The target is a bacterial helix-turn-helix transcriptional regulator.

Target sequence: MDKLRIVNDIRTLRFLSGEMTQTQLGHRVGLTRQTIAAIESGKYSPSLEAAFRIAEVFGKRIDEVFRHESPDVKPDVKPDTKRDDSGRHAPAASTRA

Starting antibody Fv, numbered sequentially along each chain: VH: QVQLVQSGAEVKKPGSSVKVSCKASGGSSRDFLISWVRQAPGQGLEYLGEVDPDYGETNYNKKFKGRVTITADKSTSTAYMELSSLRSEDTAVYYCARGGYDSGDEPTPFEYWGQGTMVTVSS VL: DVVMTQSPLSLPVTLGQPASISCRSSQSLTGYYFEGVLNWFQQRPGQSPRRLIYKISNRDSGVPDRFSGSGSGTDFTLKISRVEAEDVGVYYCMQFYHVQPTFGQGTKLEIK

Every structure and every effect on binding described here comes from a computational prediction, and none has been measured.

The first design examines VL F34L/E35P, which is predicted to diminish binding. In the start, VL F34 rests against target G30, while VL E35 has no stable partner. The variant cannot be placed reliably on the target, so contacts do not explain the loss, though proline may restrict the shape of CDR-L1. The start remains the current lead.

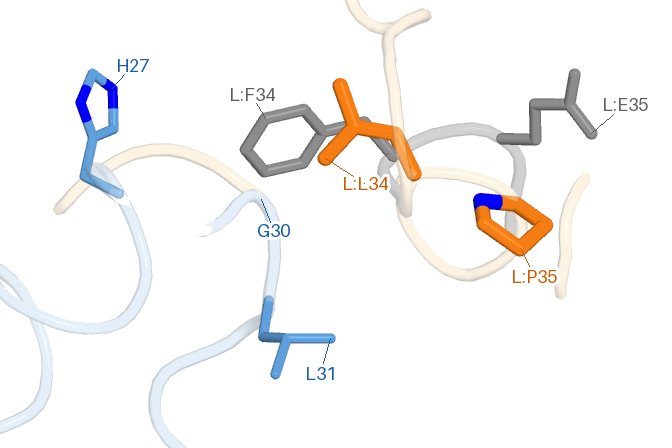
VL F34L/E35P near target H27, G30 and L31, with old side chains in gray, new ones in orange and target residues in blue. Each close-up shows one of several predicted models, with close polar atoms joined by dashes; a bond that most other predictions lack is treated as absent in the text.

Once VH D54E/VH Y55F/VL Y33H is in place, the antibody is expected to bind about as before. VH F55 keeps the tyrosine's packing on target R11 and E40 and adds target S41, which VH E54 now only grazes. VL H33 retains target L31 but gives up E49 and A50. A new hydrogen bond from VH E106 to target Y44 may help compensate. The mutations are not kept.

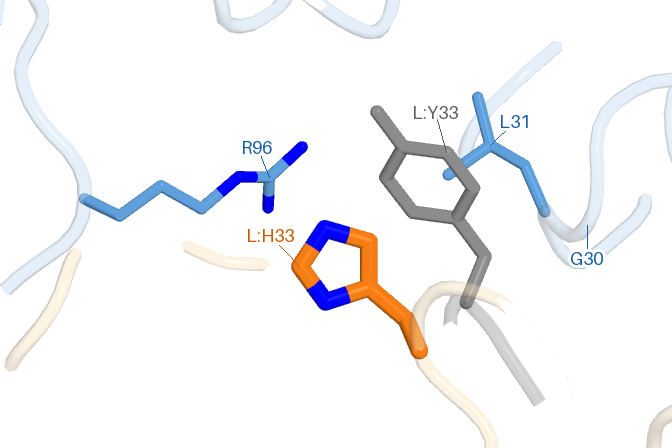
VL Y33H near target G30 and L31, with the old binder laid onto the new pose.

The VH D54F/VL Y32F design, built from the current lead, is modelled as neither stronger nor weaker. VH F54 lies against target S41 as the aspartate does, while VL F32 lacks the hydroxyl that bonds to target E49. The pose shifts, and the backbones of VL H98 and V99 gain hydrogen bonds to target R33, possibly offsetting that loss. The lead is unchanged.

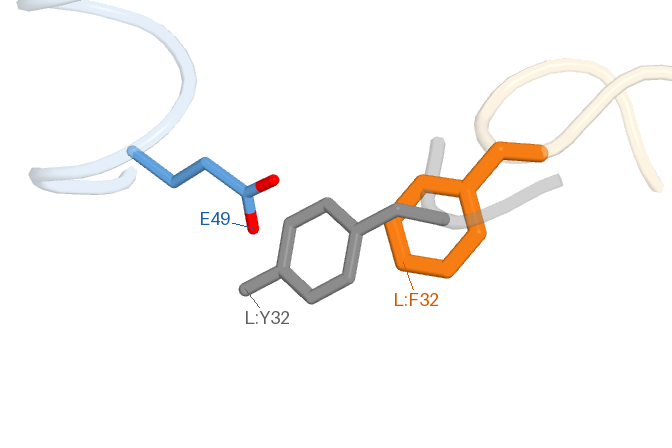
VL Y32F beside target E49.

Introducing VH L33Y/VL Y33T decreases predicted affinity, and the design is dropped. In the lead, VH L33 fits against target R33, Q34 and A37, while VL Y33 covers target L31, E49 and A50 and bonds to the A50 backbone. No dependable pose emerges. Tyrosine could crowd the first site, or threonine could leave the second underfilled.

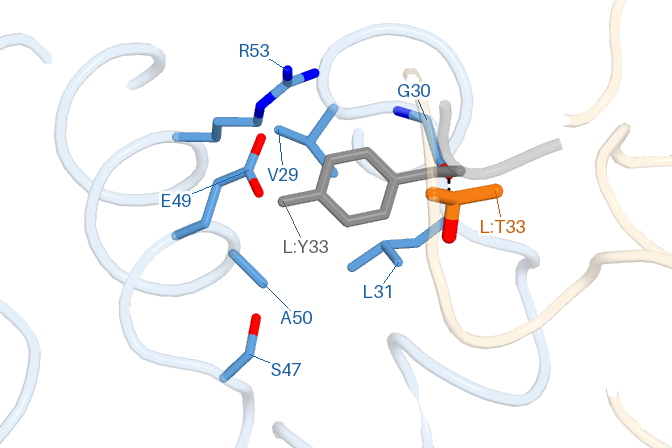
VL Y33T among target L31, E49, A50 and R53.

Next comes VH S29D/VH L33W/VL Y33V, which diminishes computed binding and is also discarded. VH S29 has no consistent target contact to lose. The other mutations again put a large ring where leucine meets the target helix and a small branched residue in place of the CDR-L1 tyrosine. The resulting pose is uncertain, and the effects cannot be separated.

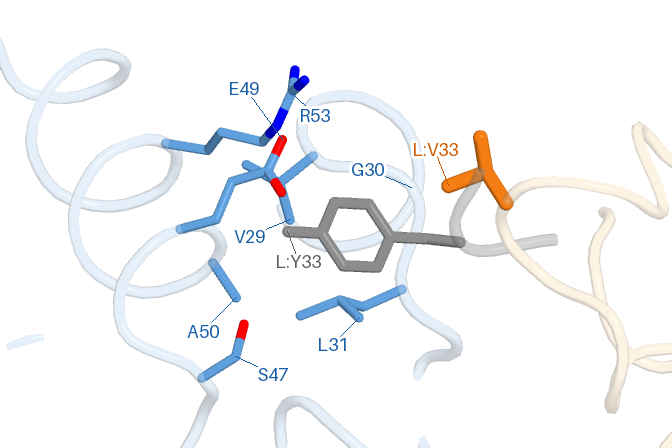
VL Y33V laid onto the earlier pose, near target L31, E49 and A50.

With VH N59L/Y101I in place, the antibody is predicted to bind much as before. VH L59 packs against target R33 just as asparagine does, suggesting that this contact does not need an amide. VH Y101 only brushes target A38, K43 and Y44, so little seems lost when isoleucine makes no lasting contact. The start stays in the lead.

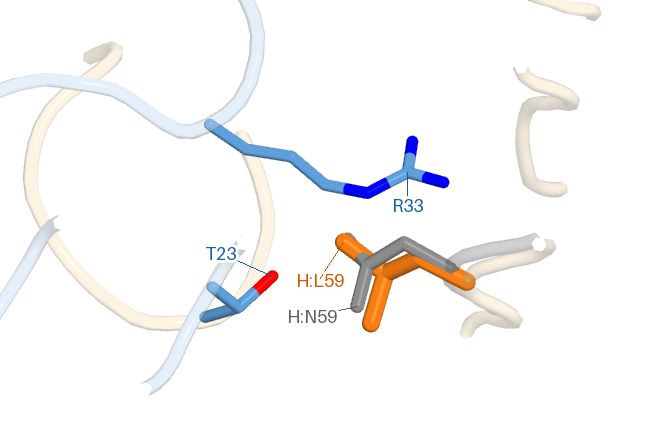
VH N59L beside target T23 and R33.

Built from the current lead, VH L33Y/G100T/Y101E is the weaker binder in prediction and is set aside. VH G100 lies at the edge of target Q34, where an added side chain may be awkward, and VH E101 puts a charge in place of a lightly touching ring. There is no trustworthy pose to inspect, but the recurring aromatic at VH 33 suggests limited room against target R33, Q34 and A37.

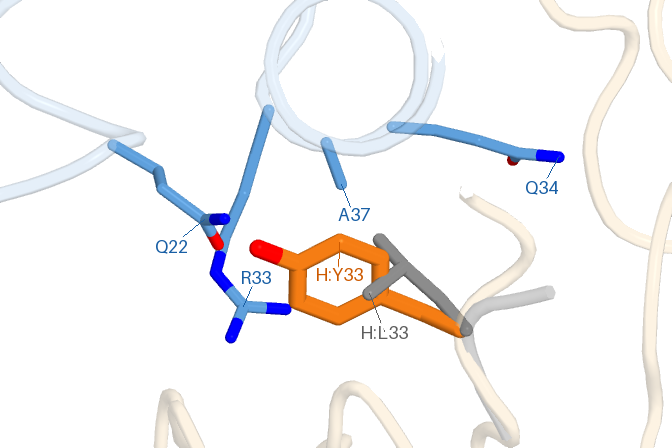
VH L33Y laid onto the earlier pose, with target Q22, R33, Q34 and A37.

Introducing VH L33Y/D52Q/D105W lowers expected affinity, leaving the lead as it is. Beforehand, VH D52 hydrogen-bonds to target Q22 and VH D105 skims target Y44; afterwards, the placement is unreliable. Removing the negative charge near target E40 does not rescue this combination. Every design with a ring at VH 33 fares worse, although none tests that change alone.

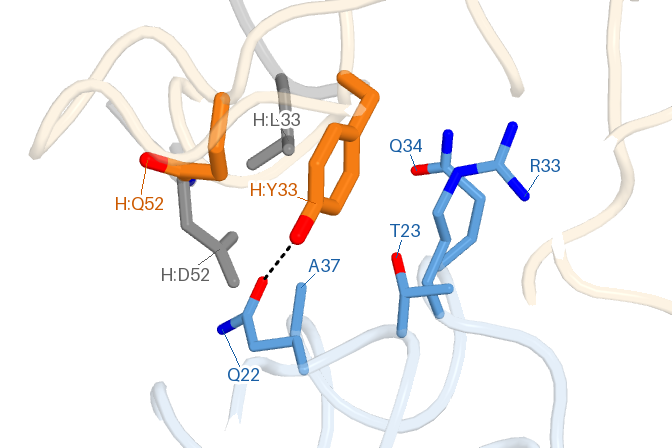
VH L33Y/D52Q near target Q22, R33, Q34 and A37.

Here VH D31E/Y55R/G100R is examined, and modelled binding is diminished. In the lead, VH Y55 leans on target R11 and E40, while VH D31 and G100 make only glancing contact with target K43 and Q34, respectively. Arginine might be repelled by target R11 or prove too large for the glycine's place, but without a reliable pose both are conjecture. Nothing is carried forward.

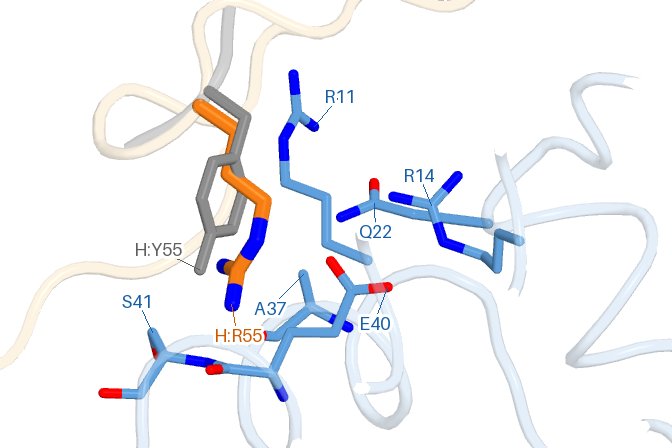
VH Y55R laid onto the earlier pose, near target R11, R14 and E40.

Once it carries VH D31Y/N59Y, the antibody is computed to bind about as tightly as before. VH Y31 loses the aspartate's faint contact with target K43, and VH Y59 continues to pack on target R33, so that site appears to accept varied side chains. Hydrogen bonds appear from VH E106 to target Y44 and from the VL V99 backbone to target R33, without changing the lead.

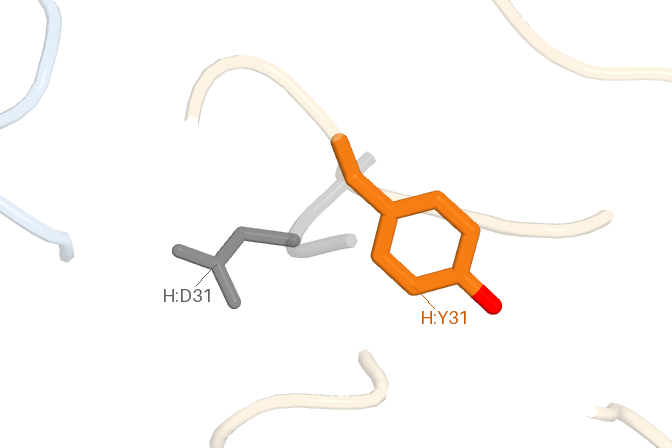
VH D31Y, with the old binder laid onto the new pose and no target residue close enough to draw.

The VL F34L/F96D design is built from the start and predicted to be a far stronger binder, making it the current lead. Where VL F34 meets only target G30, leucine forms a backbone-to-backbone hydrogen bond with that glycine and nestles against target L31, E49, A50 and R53. VL D96 trades aromatic packing on target T32 and Q34 for a salt bridge with target R33. The pose shifts, bringing VL Y32 onto target V29, G30 and R53, while contacts such as the VH T108 backbone bond to target Q34 disappear.

A branched hydrophobic residue that fits this patch and an acid facing arginine could both contribute. Since VL F34L also appears in the first design, its value may depend on its partner, or VL E35P may account for that earlier loss.

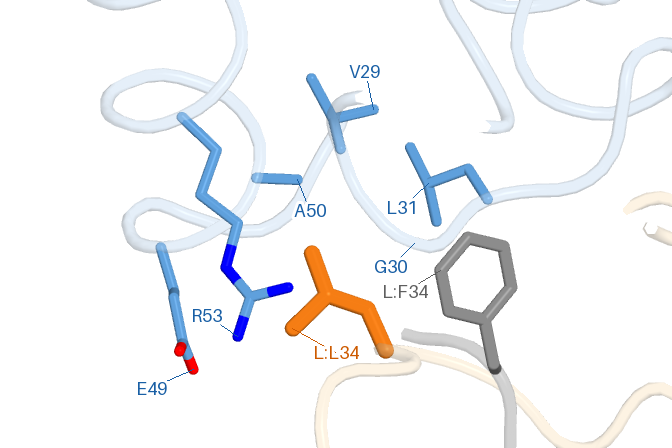
VL F34L among target G30, L31, E49, A50 and R53, with the old binder laid onto the new pose.

Introducing VH G99Q/VL Y97N into this lead decreases its predicted affinity. VL Y97 bonds to the backbone of target H27 and lies across target H27, G30 and L31, whereas the shorter asparagine holds none of them. VH Q99 gains packing on target Q34, but VL Y32 loses some of its own, as does VH P107. The missing tyrosine is a plausible cause, and neither mutation is kept.

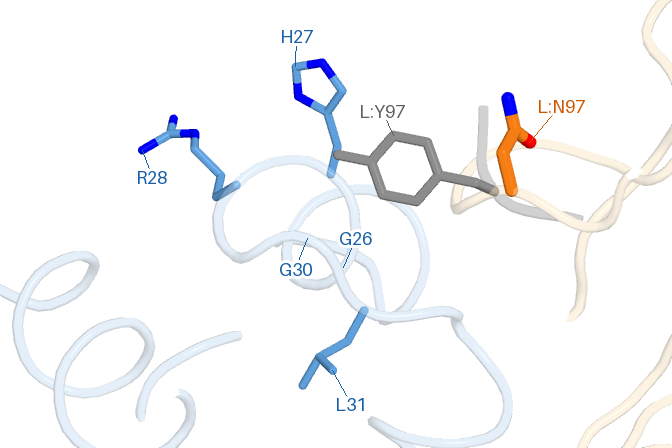
VL Y97N beside target H27, G30 and L31.

The next design examines VH E50Y/VL Y33G/VL L34V, and computed binding is diminished. VH Y50 still packs on target R33 and adds a hydrogen bond to target Q22, but cannot form the glutamate's salt bridge. VL V34 merely grazes target G30, apparently too short to fill the leucine's site. VL 33 is peripheral before and after, so the other mutations are likelier causes. The lead holds.

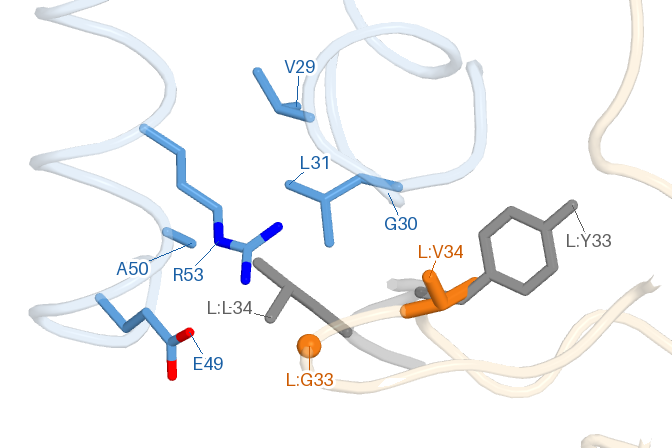
VL Y33G/L34V near target G30, L31, E49, A50 and R53.

Once VL Y33H/L34S is made, the antibody is expected to bind more loosely, and the design is dropped. The small, polar serine retains none of the leucine's contacts. VL H33 reaches target L31 in a shifted pose, but VL Y32 and E35 lose hydrogen bonds to target R53 and T32, respectively. Together with the valine result, this suggests that VL L34 anchors the surrounding loop.

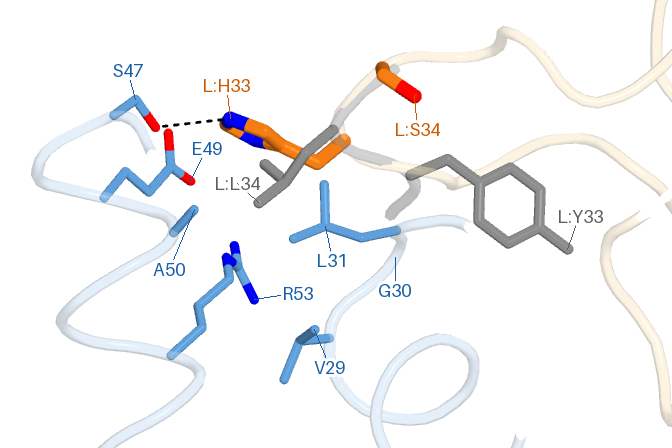
VL Y33H/L34S near target G30, L31, E49 and R53.

The VH E50D/VL V99Y design, made from the current lead, is modelled as the stronger binder and takes its place. VH D50 preserves the salt bridge to target R33 with a shorter side chain and less packing. VL Y99 lightly touches target T23, as valine does, and also target H27. Elsewhere, the VH E57 backbone bonds to target R33 and VL Y33 settles on target G30, while VL P101 loses its packing on target R33. These modest changes do not show which mutation helps.

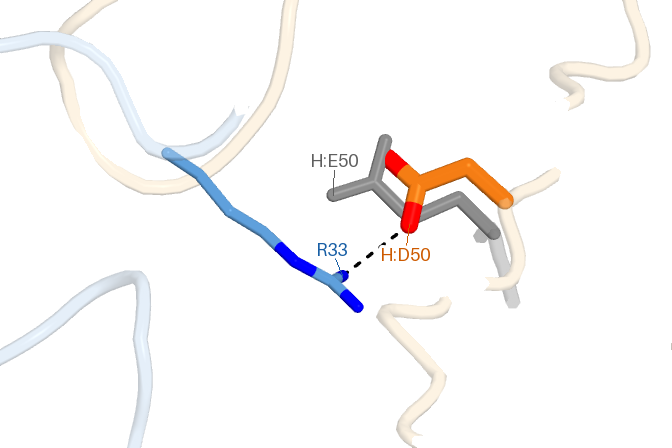
VH E50D beside target R33.

Introducing VH D52E/VL Y99F reduces predicted affinity, so the lead stays. VH D52 bonds to target Q22 despite the nearby negative charge of target E40. The longer glutamate loses that bond, and VH E57 loses its bond to the target Q22 backbone. VL F99 gives up only a faint contact with target H27, so disturbed geometry around target Q22 seems the likelier explanation.

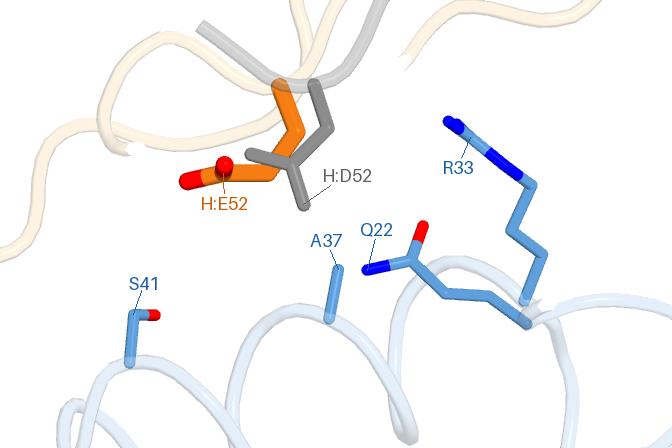
VH D52E among target Q22, R33, A37 and S41.

Here VH R30D/VH F32M/VL Y32W is examined. Predicted binding is enhanced, and the mutations are kept. VH R30 bonds to the backbone of target K43 but brings a like charge near it; aspartate forms a salt bridge with that lysine instead. VH M32 packs on target Q34, which phenylalanine hardly reaches, and neighboring VH D31 and L33 gain hydrogen bonds to target S41 and Q34. VL W32 keeps the tyrosine's packing on target R28, V29, G30 and R53, though not its bond to the R28 backbone. The gain plausibly comes from CDR-H1, but no mutation is isolated.

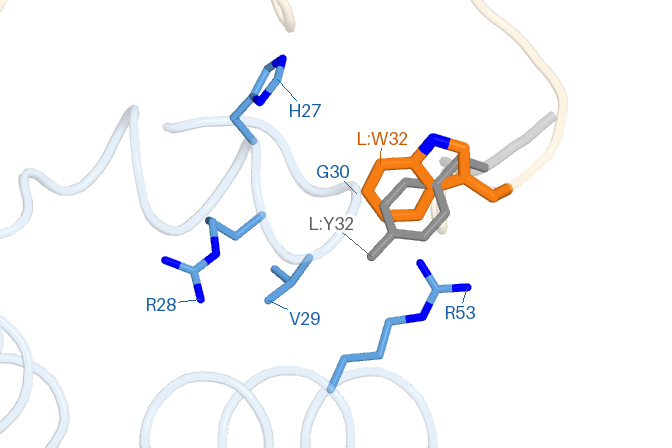
VL Y32W against target R28, V29, G30 and R53.

This last design is the best overall and is predicted to bind far better than the start. It carries VH R30D/F32M/E50D and VL Y32W/F34L/F96D/V99Y.

Final sequence: VH: QVQLVQSGAEVKKPGSSVKVSCKASGGSSDDMLISWVRQAPGQGLEYLGDVDPDYGETNYNKKFKGRVTITADKSTSTAYMELSSLRSEDTAVYYCARGGYDSGDEPTPFEYWGQGTMVTVSS VL: DVVMTQSPLSLPVTLGQPASISCRSSQSLTGWYLEGVLNWFQQRPGQSPRRLIYKISNRDSGVPDRFSGSGSGTDFTLKISRVEAEDVGVYYCMQDYHYQPTFGQGTKLEIK

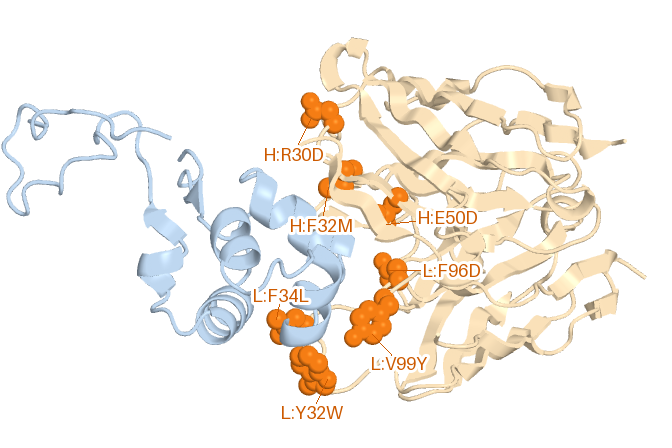
The final complex, with the target in pale blue, the binder in pale orange and side chains that differ from the start as orange spheres.

Against this target, the predictions favor hydrophobic packing from VL and well-placed acids from VH. On VL, that means leucine at 34 against target L31, E49, A50 and R53, an aromatic at 32 over target R28 to G30, and tyrosine at 97 beside target H27. VL E35 supplies hydrogen bonds to target T32 and T35. VL D96 ends up against target T32, so its earlier salt bridge may not be essential.

On VH, they favor D50 facing target R33, E57 facing target R14, D30 facing target K43 and the short D52 bonding to target Q22. Nonaromatic hydrophobic residues at VH 32 and 33 suit the helix around target Q34, while VH E106 and P107 cover target Y44. VH 54 and 59 appear tolerant, at least in the starting design.

The changes to avoid, each seen only alongside other mutations, are aromatic rings at VH 33, larger residues at VH G100, loss of the acid at VH 50, a longer side chain at VH 52, proline at VL 35, and smaller replacements for VL L34 or Y97.